Q: The site includes the target's very first residue, a methionine. The target is a PIN domain-containing protein from Cellulomonas, and the binder is a nanobody, numbered sequentially along its chain.

Target: MTRFAIDAPVAVGLVRAEVVVPPEHSLVGPGVLRSDALALLREEVLRGERTRREGFADLDGIAMLRIRLLADRVTRRVAWQLADQVPWADVRRAEYLAVARLQGDVLVSADDALRAGASAVGIATADVADLRSALG

Starting nanobody: EVQLVESGGGLVQPGGSLRLSCTTSTSISRFYAIGWYRQAPGKQRELVASILSAGVRVYADSMKGRFTISRDNARNTVFLEMNNLTTEDTAVYYCNAKERLSDDEDIEYWGQGTQVTVSS

Backbone model:
Amino acid sequence: MTRFAIDAPVAVGLVRAEVVVPPEHSLVGPGVLRSDALALLREEVLRGERTRREGFADLDGIAMLRIRLLADRVTRRVAWQLADQVPWADVRRAEYLAVARLQGDVLVSADDALRAGASAVGIATADVADLRSALG
Amino acid sequence: EVQLVESGGGLVQPGGSLRLSCTTSTSISRFYAIGWYRQAPGKQRELVASILSAGVRVYADSMKGRFTISRDNARNTVFLEMNNLTTEDTAVYYCNAKERLSDDEDIEYWGQGTQVTVSS
Repeated sequence: MTRFAIDAPVAVGLVRAEVVVPPEHSLVGPGVLRSDALALLREEVLRGERTRREGFADLDGIAMLRIRLLADRVTRRVAWQLADQVPWADVRRAEYLAVARLQGDVLVSADDALRAGASAVGIATADVADLRSALG
Repeated sequence: EVQLVESGGGLVQPGGSLRLSCTTSTSISRFYAIGWYRQAPGKQRELVASILSAGVRVYADSMKGRFTISRDNARNTVFLEMNNLTTEDTAVYYCNAKERLSDDEDIEYWGQGTQVTVSS
């Protein structure tokens, strides 16, 4: 049983690939993940990379994704502390590190800044391809 | 009672290779993570490589490309293949396994360690 901490681009990718998360594994993320996914999907539609219909279908898929979202007091305090340690001015990105620290076995992201921050505070990372192979 | 037994350490020249083994007294499938940490003199213990229950392999950035972790579930054994070794890889290497009891409770198990010395 593995707990994968993911970011919004990874979540969108899983939805588009119609990946079903096996019951022996789980996804975790910060509460802001849904807002970040919304922003990402809308930007794709505005750039013409996807139609509005496709964007709404993806948004519905995010709402149905089996994922545990953390937004409690402990998670926010840890995010503050990790932002100080990296260091980052942007505490919103540090919420992803906090969830990975508190409830993740590994952080899965293709974002260079998030991966660099994870390395700076000793959080293990893996590639998106590794997640896709594990989920199957 | 969980026991982890390391073997395969020793003295090797720079540029050389070693293969470490860790045998567990129980099924590897019991652990959500099993792998290797190391501790050099005067330094903190650090992750080298780990395998998660999903089969995902995790490496510390400095070991990526030189070290390979693998497992043999039938023999309850995890291996660390270390290539192109340098004197900076000299350390005691520890097997570590992590078991999840609940959402809020984990147990860690440690081996006694095996010494790896890289010396010209």

Where do they meet?

A: Mainly where the binder's CDR2 lies against the target's M1, T2, F4 and V106, while its CDR3 reaches the target's R3 and D105. All structures and binding effects here come from computation, not measurement.

Q: Does the S53Q, R57K variant outperform the starting design?

A: Yes, it is predicted to, and it becomes the running best. In CDR2, glutamine keeps serine's hydrogen bond to the target's M1 backbone but loses the bonds to T2. Position 57 makes no lasting contact either way. The binder's D103 gains a backbone hydrogen bond to the target's R3, which may help, but neither mutation can be credited alone.

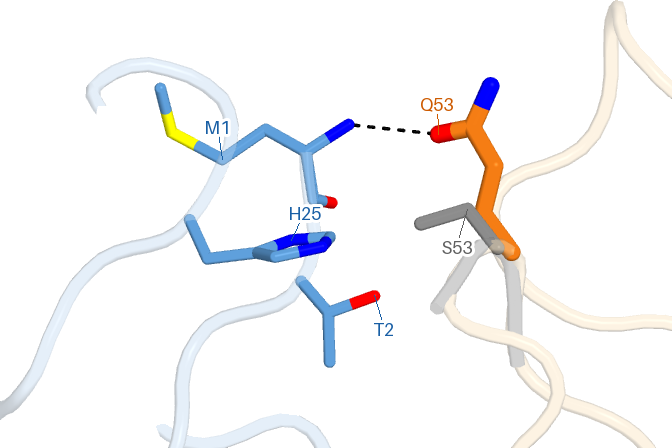
S53Q near the target's M1, T2 and H25, with the old side chain gray, the new one orange and target residues blue. Only one of the repeated predictions is pictured each time, with dashes for its possible hydrogen bonds; only those that persist from model to model count as bonds in the text.

Q: How is binding affected by D103R?

A: Positively, in the prediction, so it is carried forward. This CDR3 residue keeps its backbone bond to the target's R3 and now rests against the target's R68. Both are positive, but packing along the long side chains may outweigh the repulsion.

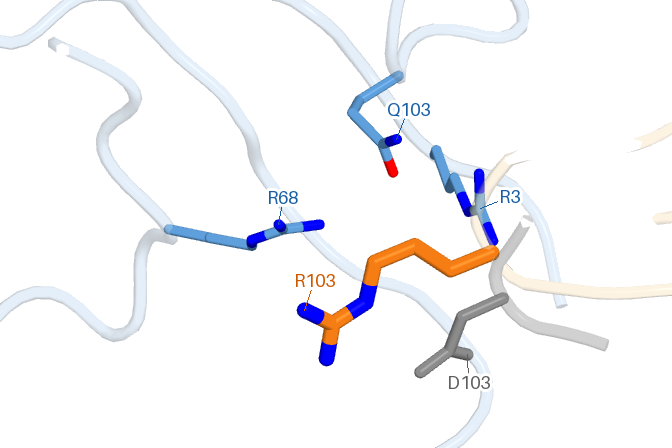
D103R with the target's R3, R68 and Q103.

Q: Would I regret ordering L52P?

A: Probably; predicted binding gets far worse. The CDR2 leucine sits against the target's T2 and V106, and with proline no reliable complex emerges. Proline likely gives up that packing and may distort the loop too.

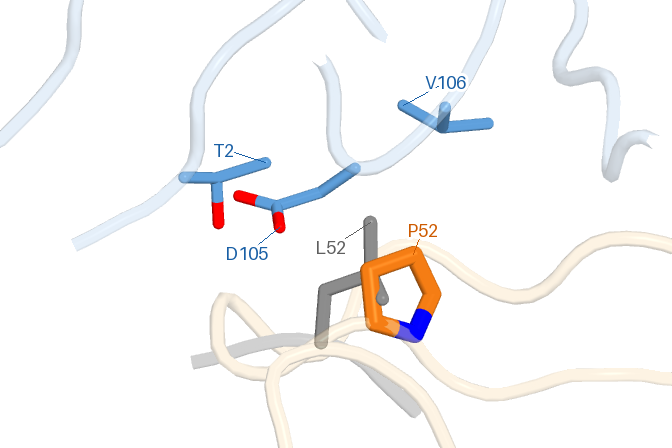
L52P with the target's T2, D105 and V106.

Q: Does Q53R with D104E beat the running best?

A: No, it is predicted to fall far behind. The binder's Q53 hydrogen-bonds to the target's M1 backbone, and its D104, in CDR3, to the target's Q103. The variant cannot be placed with confidence, so the contacts don't show which mutation is responsible.

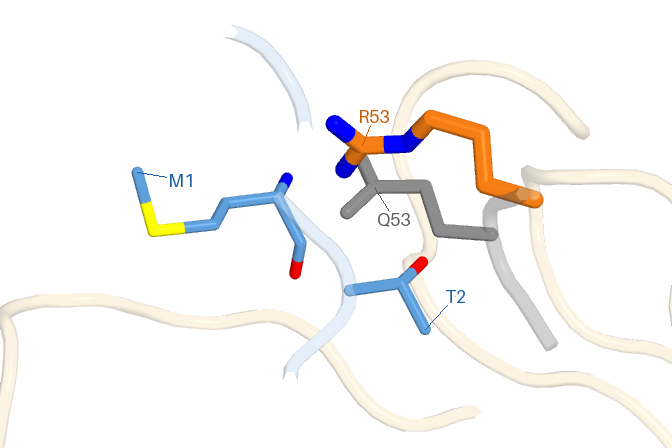
Q53R beside the target's M1 and T2.

Q: What does Y32V do to binding?

A: It improves the prediction and joins the running best. The CDR1 tyrosine leans on the target's D105, whereas valine only grazes the target's M1. The binder's D106 also ends up near the target's D105, a like charge. These contacts don't explain the gain.

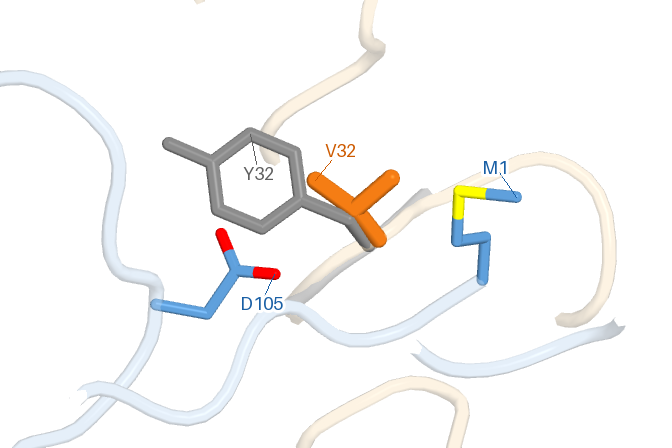
Y32V with the target's M1 and D105.

Q: Is S102T with R103L an order I'd regret?

A: Probably; computed binding worsens, so both are dropped. In CDR3, threonine loses serine's faint touch on the target's R3. Leucine keeps the backbone bond to R3 but no longer lies against the target's R68. That lost packing may be the cost, though the mutations aren't separated.

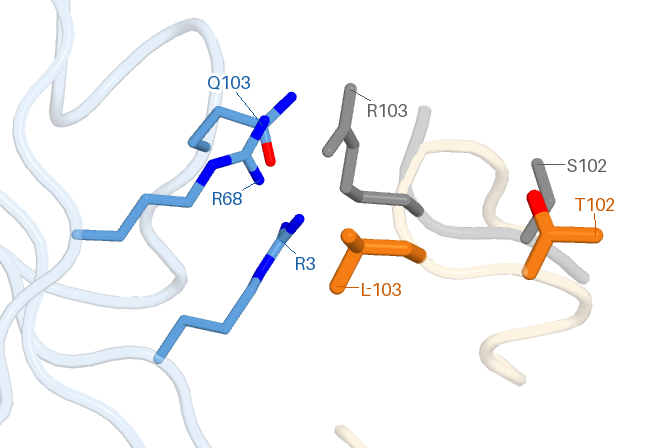
R103L and S102T near the target's R3, R68 and Q103.

Q: Does A54E outperform the running best?

A: No, it is predicted to underperform. This CDR2 alanine nestles among the target's T2, F4 and H25, and its backbone hydrogen-bonds to T2. Glutamate keeps only the H25 contact. Elsewhere, the binder's D61 trades a hydrogen bond with the target's S119 for a salt bridge with R115, suggesting that the larger, charged side chain shifts the whole binder.

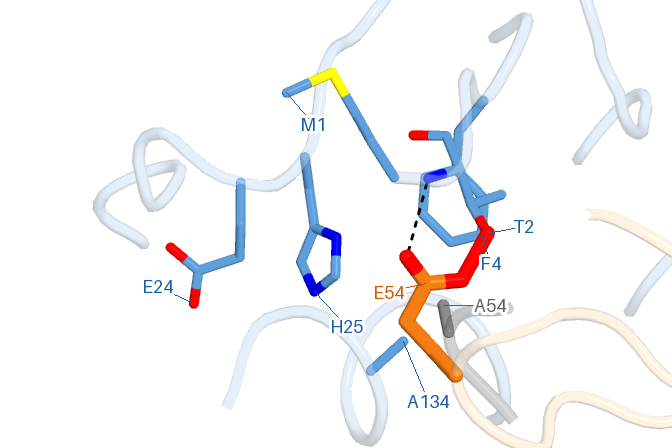
A54E among the target's T2, F4 and H25.

Q: How does binding respond to Q53S with V58L?

A: Favorably, by the prediction, and this becomes the running best. The restored serine lies against the target's M1 and hydrogen-bonds to T2 again. At CDR2 position 58, valine touches the target's A124, while leucine also reaches V106, plausibly covering more hydrophobic surface. The binder's V32 and R100 gain contacts with M1 as well. Either mutation could be behind the gain.

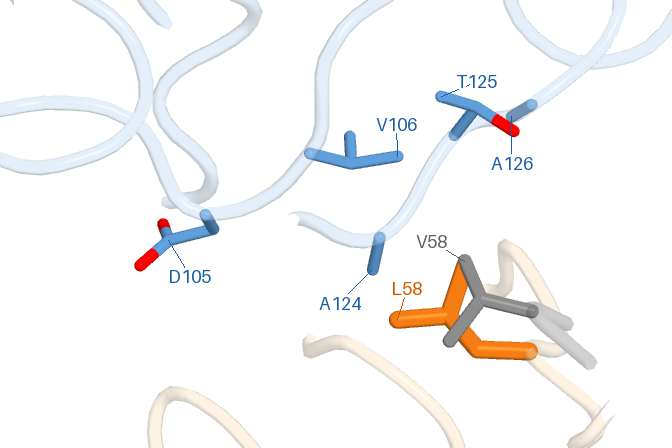
V58L with the target's V106 and A124.

Q: Would I regret S53D with R103Y?

A: Probably; predicted binding drops sharply. Aspartate still contacts the target's M1 and T2, but its backbone partner switches from T2 to M1. Tyrosine keeps the bond to the target's R3 and the packing with R68. With so much retained, the contacts don't account for the drop.

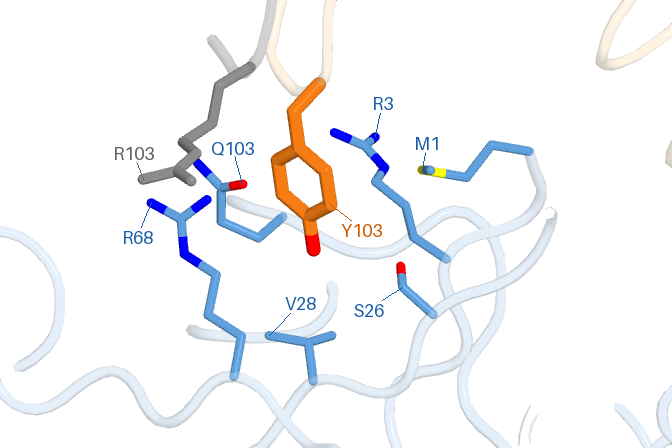
R103Y near the target's M1, R3, R68 and Q103.

Q: Does F31Y with L58F do better than the running best?

A: No, the prediction is far worse. In CDR1, either ring at 31 only brushes the target's M1. Phenylalanine at 58 keeps the target's A124 but exchanges V106 for T125. A rigid ring may fit less well than leucine, although F31Y could contribute.

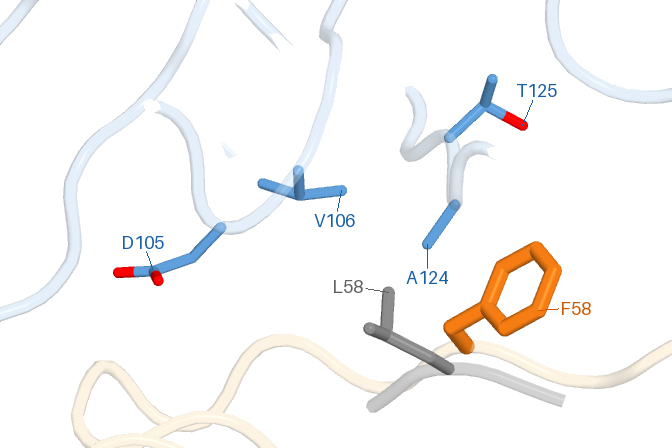
L58F with the target's V106, A124 and T125.

Q: How is binding affected by L58Y with R103Y?

A: Very negatively, as modelled. Tyrosine at 58 keeps the target's A124 but loses V106. Tyrosine at 103 spreads over the target's M1, R3, R68 and Q103, yet the binder's L52, S53 and A54 each lose a contact with the target's T2. The added bulk may pry CDR2 away, though neither ring is tested alone.

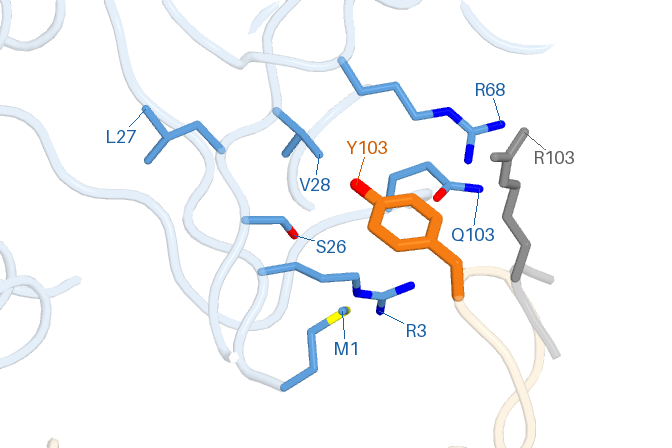
R103Y among the target's M1, R3, R68 and Q103.

Q: Is R100Q with D104M something I'd regret?

A: Probably; predicted binding is far poorer, with no dependable arrangement of the complex. In CDR3, R100 forms a salt bridge with the target's D105, hydrogen-bonds to the M1 backbone and lies along R3. The binder's D104 bonds to the target's Q103. Glutamine cannot form a salt bridge and methionine is a poor hydrogen-bond partner, so either could be costly.

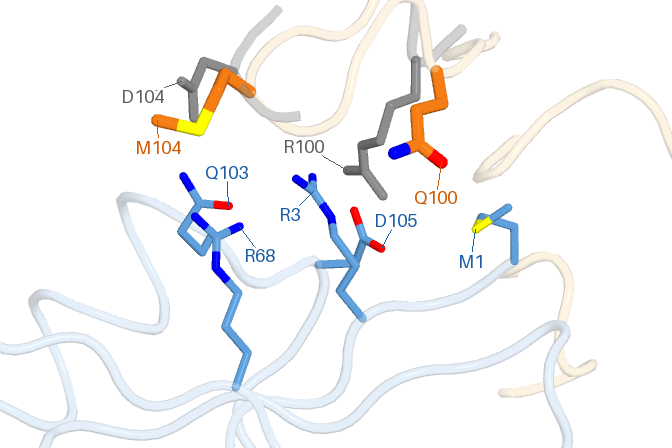
R100Q and D104M with the target's M1, R3, Q103 and D105.

Q: Does L52G outperform the running best?

A: No, it is predicted to do far worse, and its placement is uncertain. The leucine now contacts the target's T2, D105 and V106. Glycine has no side chain to fill that space and may loosen the loop.

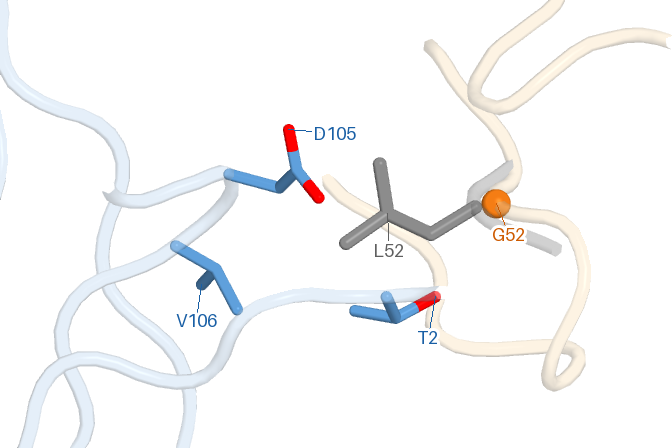
L52G laid onto the earlier design's pose, near the target's T2, D105 and V106.

Q: What happens to binding with V56T?

A: It weakens in the prediction. This CDR2 valine rests on the target's F4, while threonine only skims F4 and A126. The two are similar in shape, so a hydroxyl probably suits the aromatic neighbor less than a methyl does.

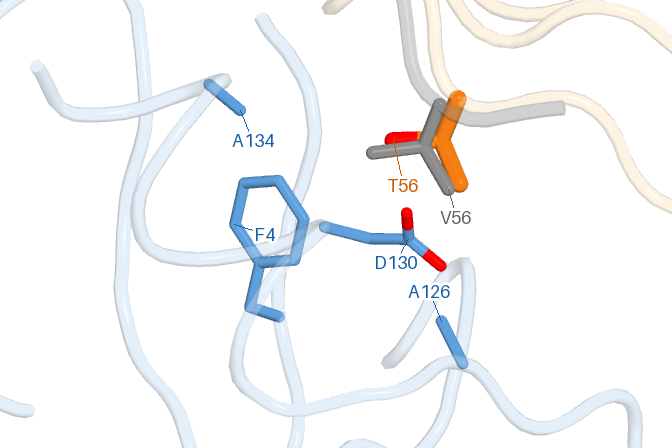
V56T with the target's F4 and A126.

Q: Would I regret ordering L52F?

A: Probably; computed binding is much worse. Phenylalanine touches the target's T2, D105 and V106 just as leucine does, so the contacts alone give no reason. A flat, larger ring may simply fit the space poorly.

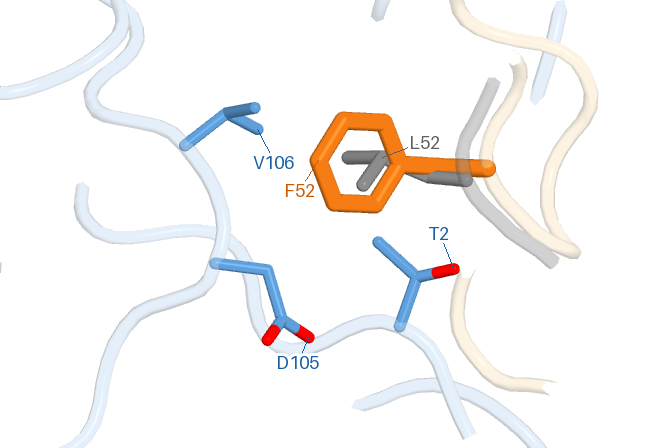
L52F beside the target's T2, D105 and V106.

Q: Does L52Q beat the running best?

A: No, it is predicted to trail far behind. Polar glutamine makes only glancing contact with the target's T2, D105 and V106, and the binder's V32 and R100 lose their hold on M1. Together with proline, glycine and phenylalanine, this suggests the position needs both leucine's shape and its hydrophobicity.

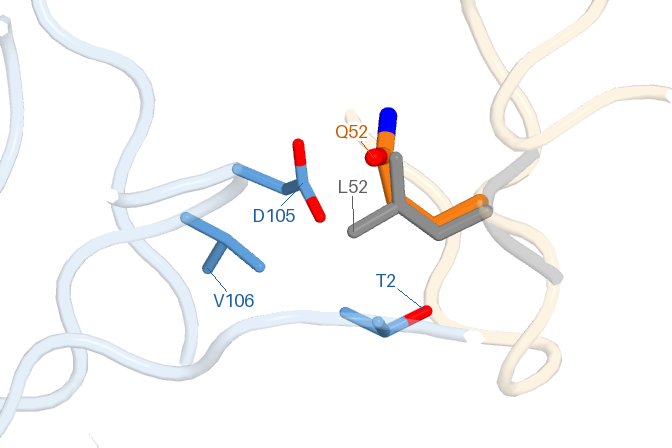
L52Q against the target's T2, D105 and V106.

Q: Which design is best overall?

A: The one reached with Q53S and V58L, which differs from the start by Y32V, R57K, V58L and D103R. It is predicted to bind far better than the start, with a confidently modelled interface.

Final nanobody: EVQLVESGGGLVQPGGSLRLSCTTSTSISRFVAIGWYRQAPGKQRELVASILSAGVKLYADSMKGRFTISRDNARNTVFLEMNNLTTEDTAVYYCNAKERLSRDEDIEYWGQGTQVTVSS

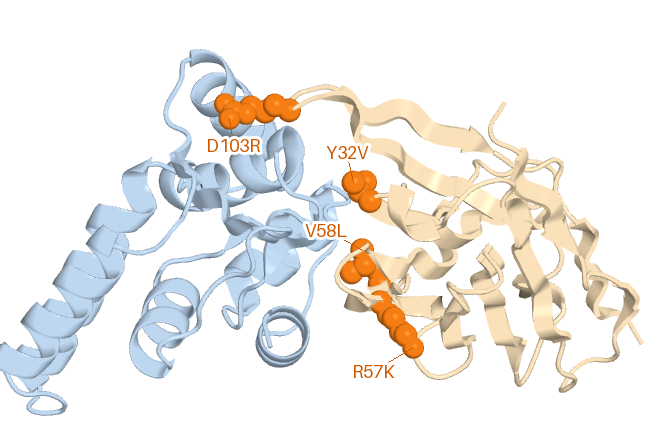
The whole final complex, with the target pale blue, the binder pale orange and side chains that differ from the start as orange spheres.

Q: What does this target want from a binder?

A: The predictions favor a snug CDR2 against the target's first few residues and the neighboring hydrophobic surface. That means leucine at 52 on T2 and V106, a small alanine at 54 beside F4 and H25, and a nonpolar valine at 56 on F4. The best design also has serine at 53 bonding to T2 and leucine at 58 spanning V106 and A124, though neither is tested alone. In CDR1, valine is favored over tyrosine at 32.

In CDR3, the predictions favor arginine at 103, lying against the target's R68 despite the shared charge. The binder's R100 and D104, paired with the target's D105 and Q103, are worth keeping, although they change only in double mutants.

The predictions argue against proline, glycine, phenylalanine or glutamine at 52, glutamate at 54 and threonine at 56. On weaker evidence, from paired mutations, they also disfavor charged residues at 53 and aromatic rings at 58 or 103.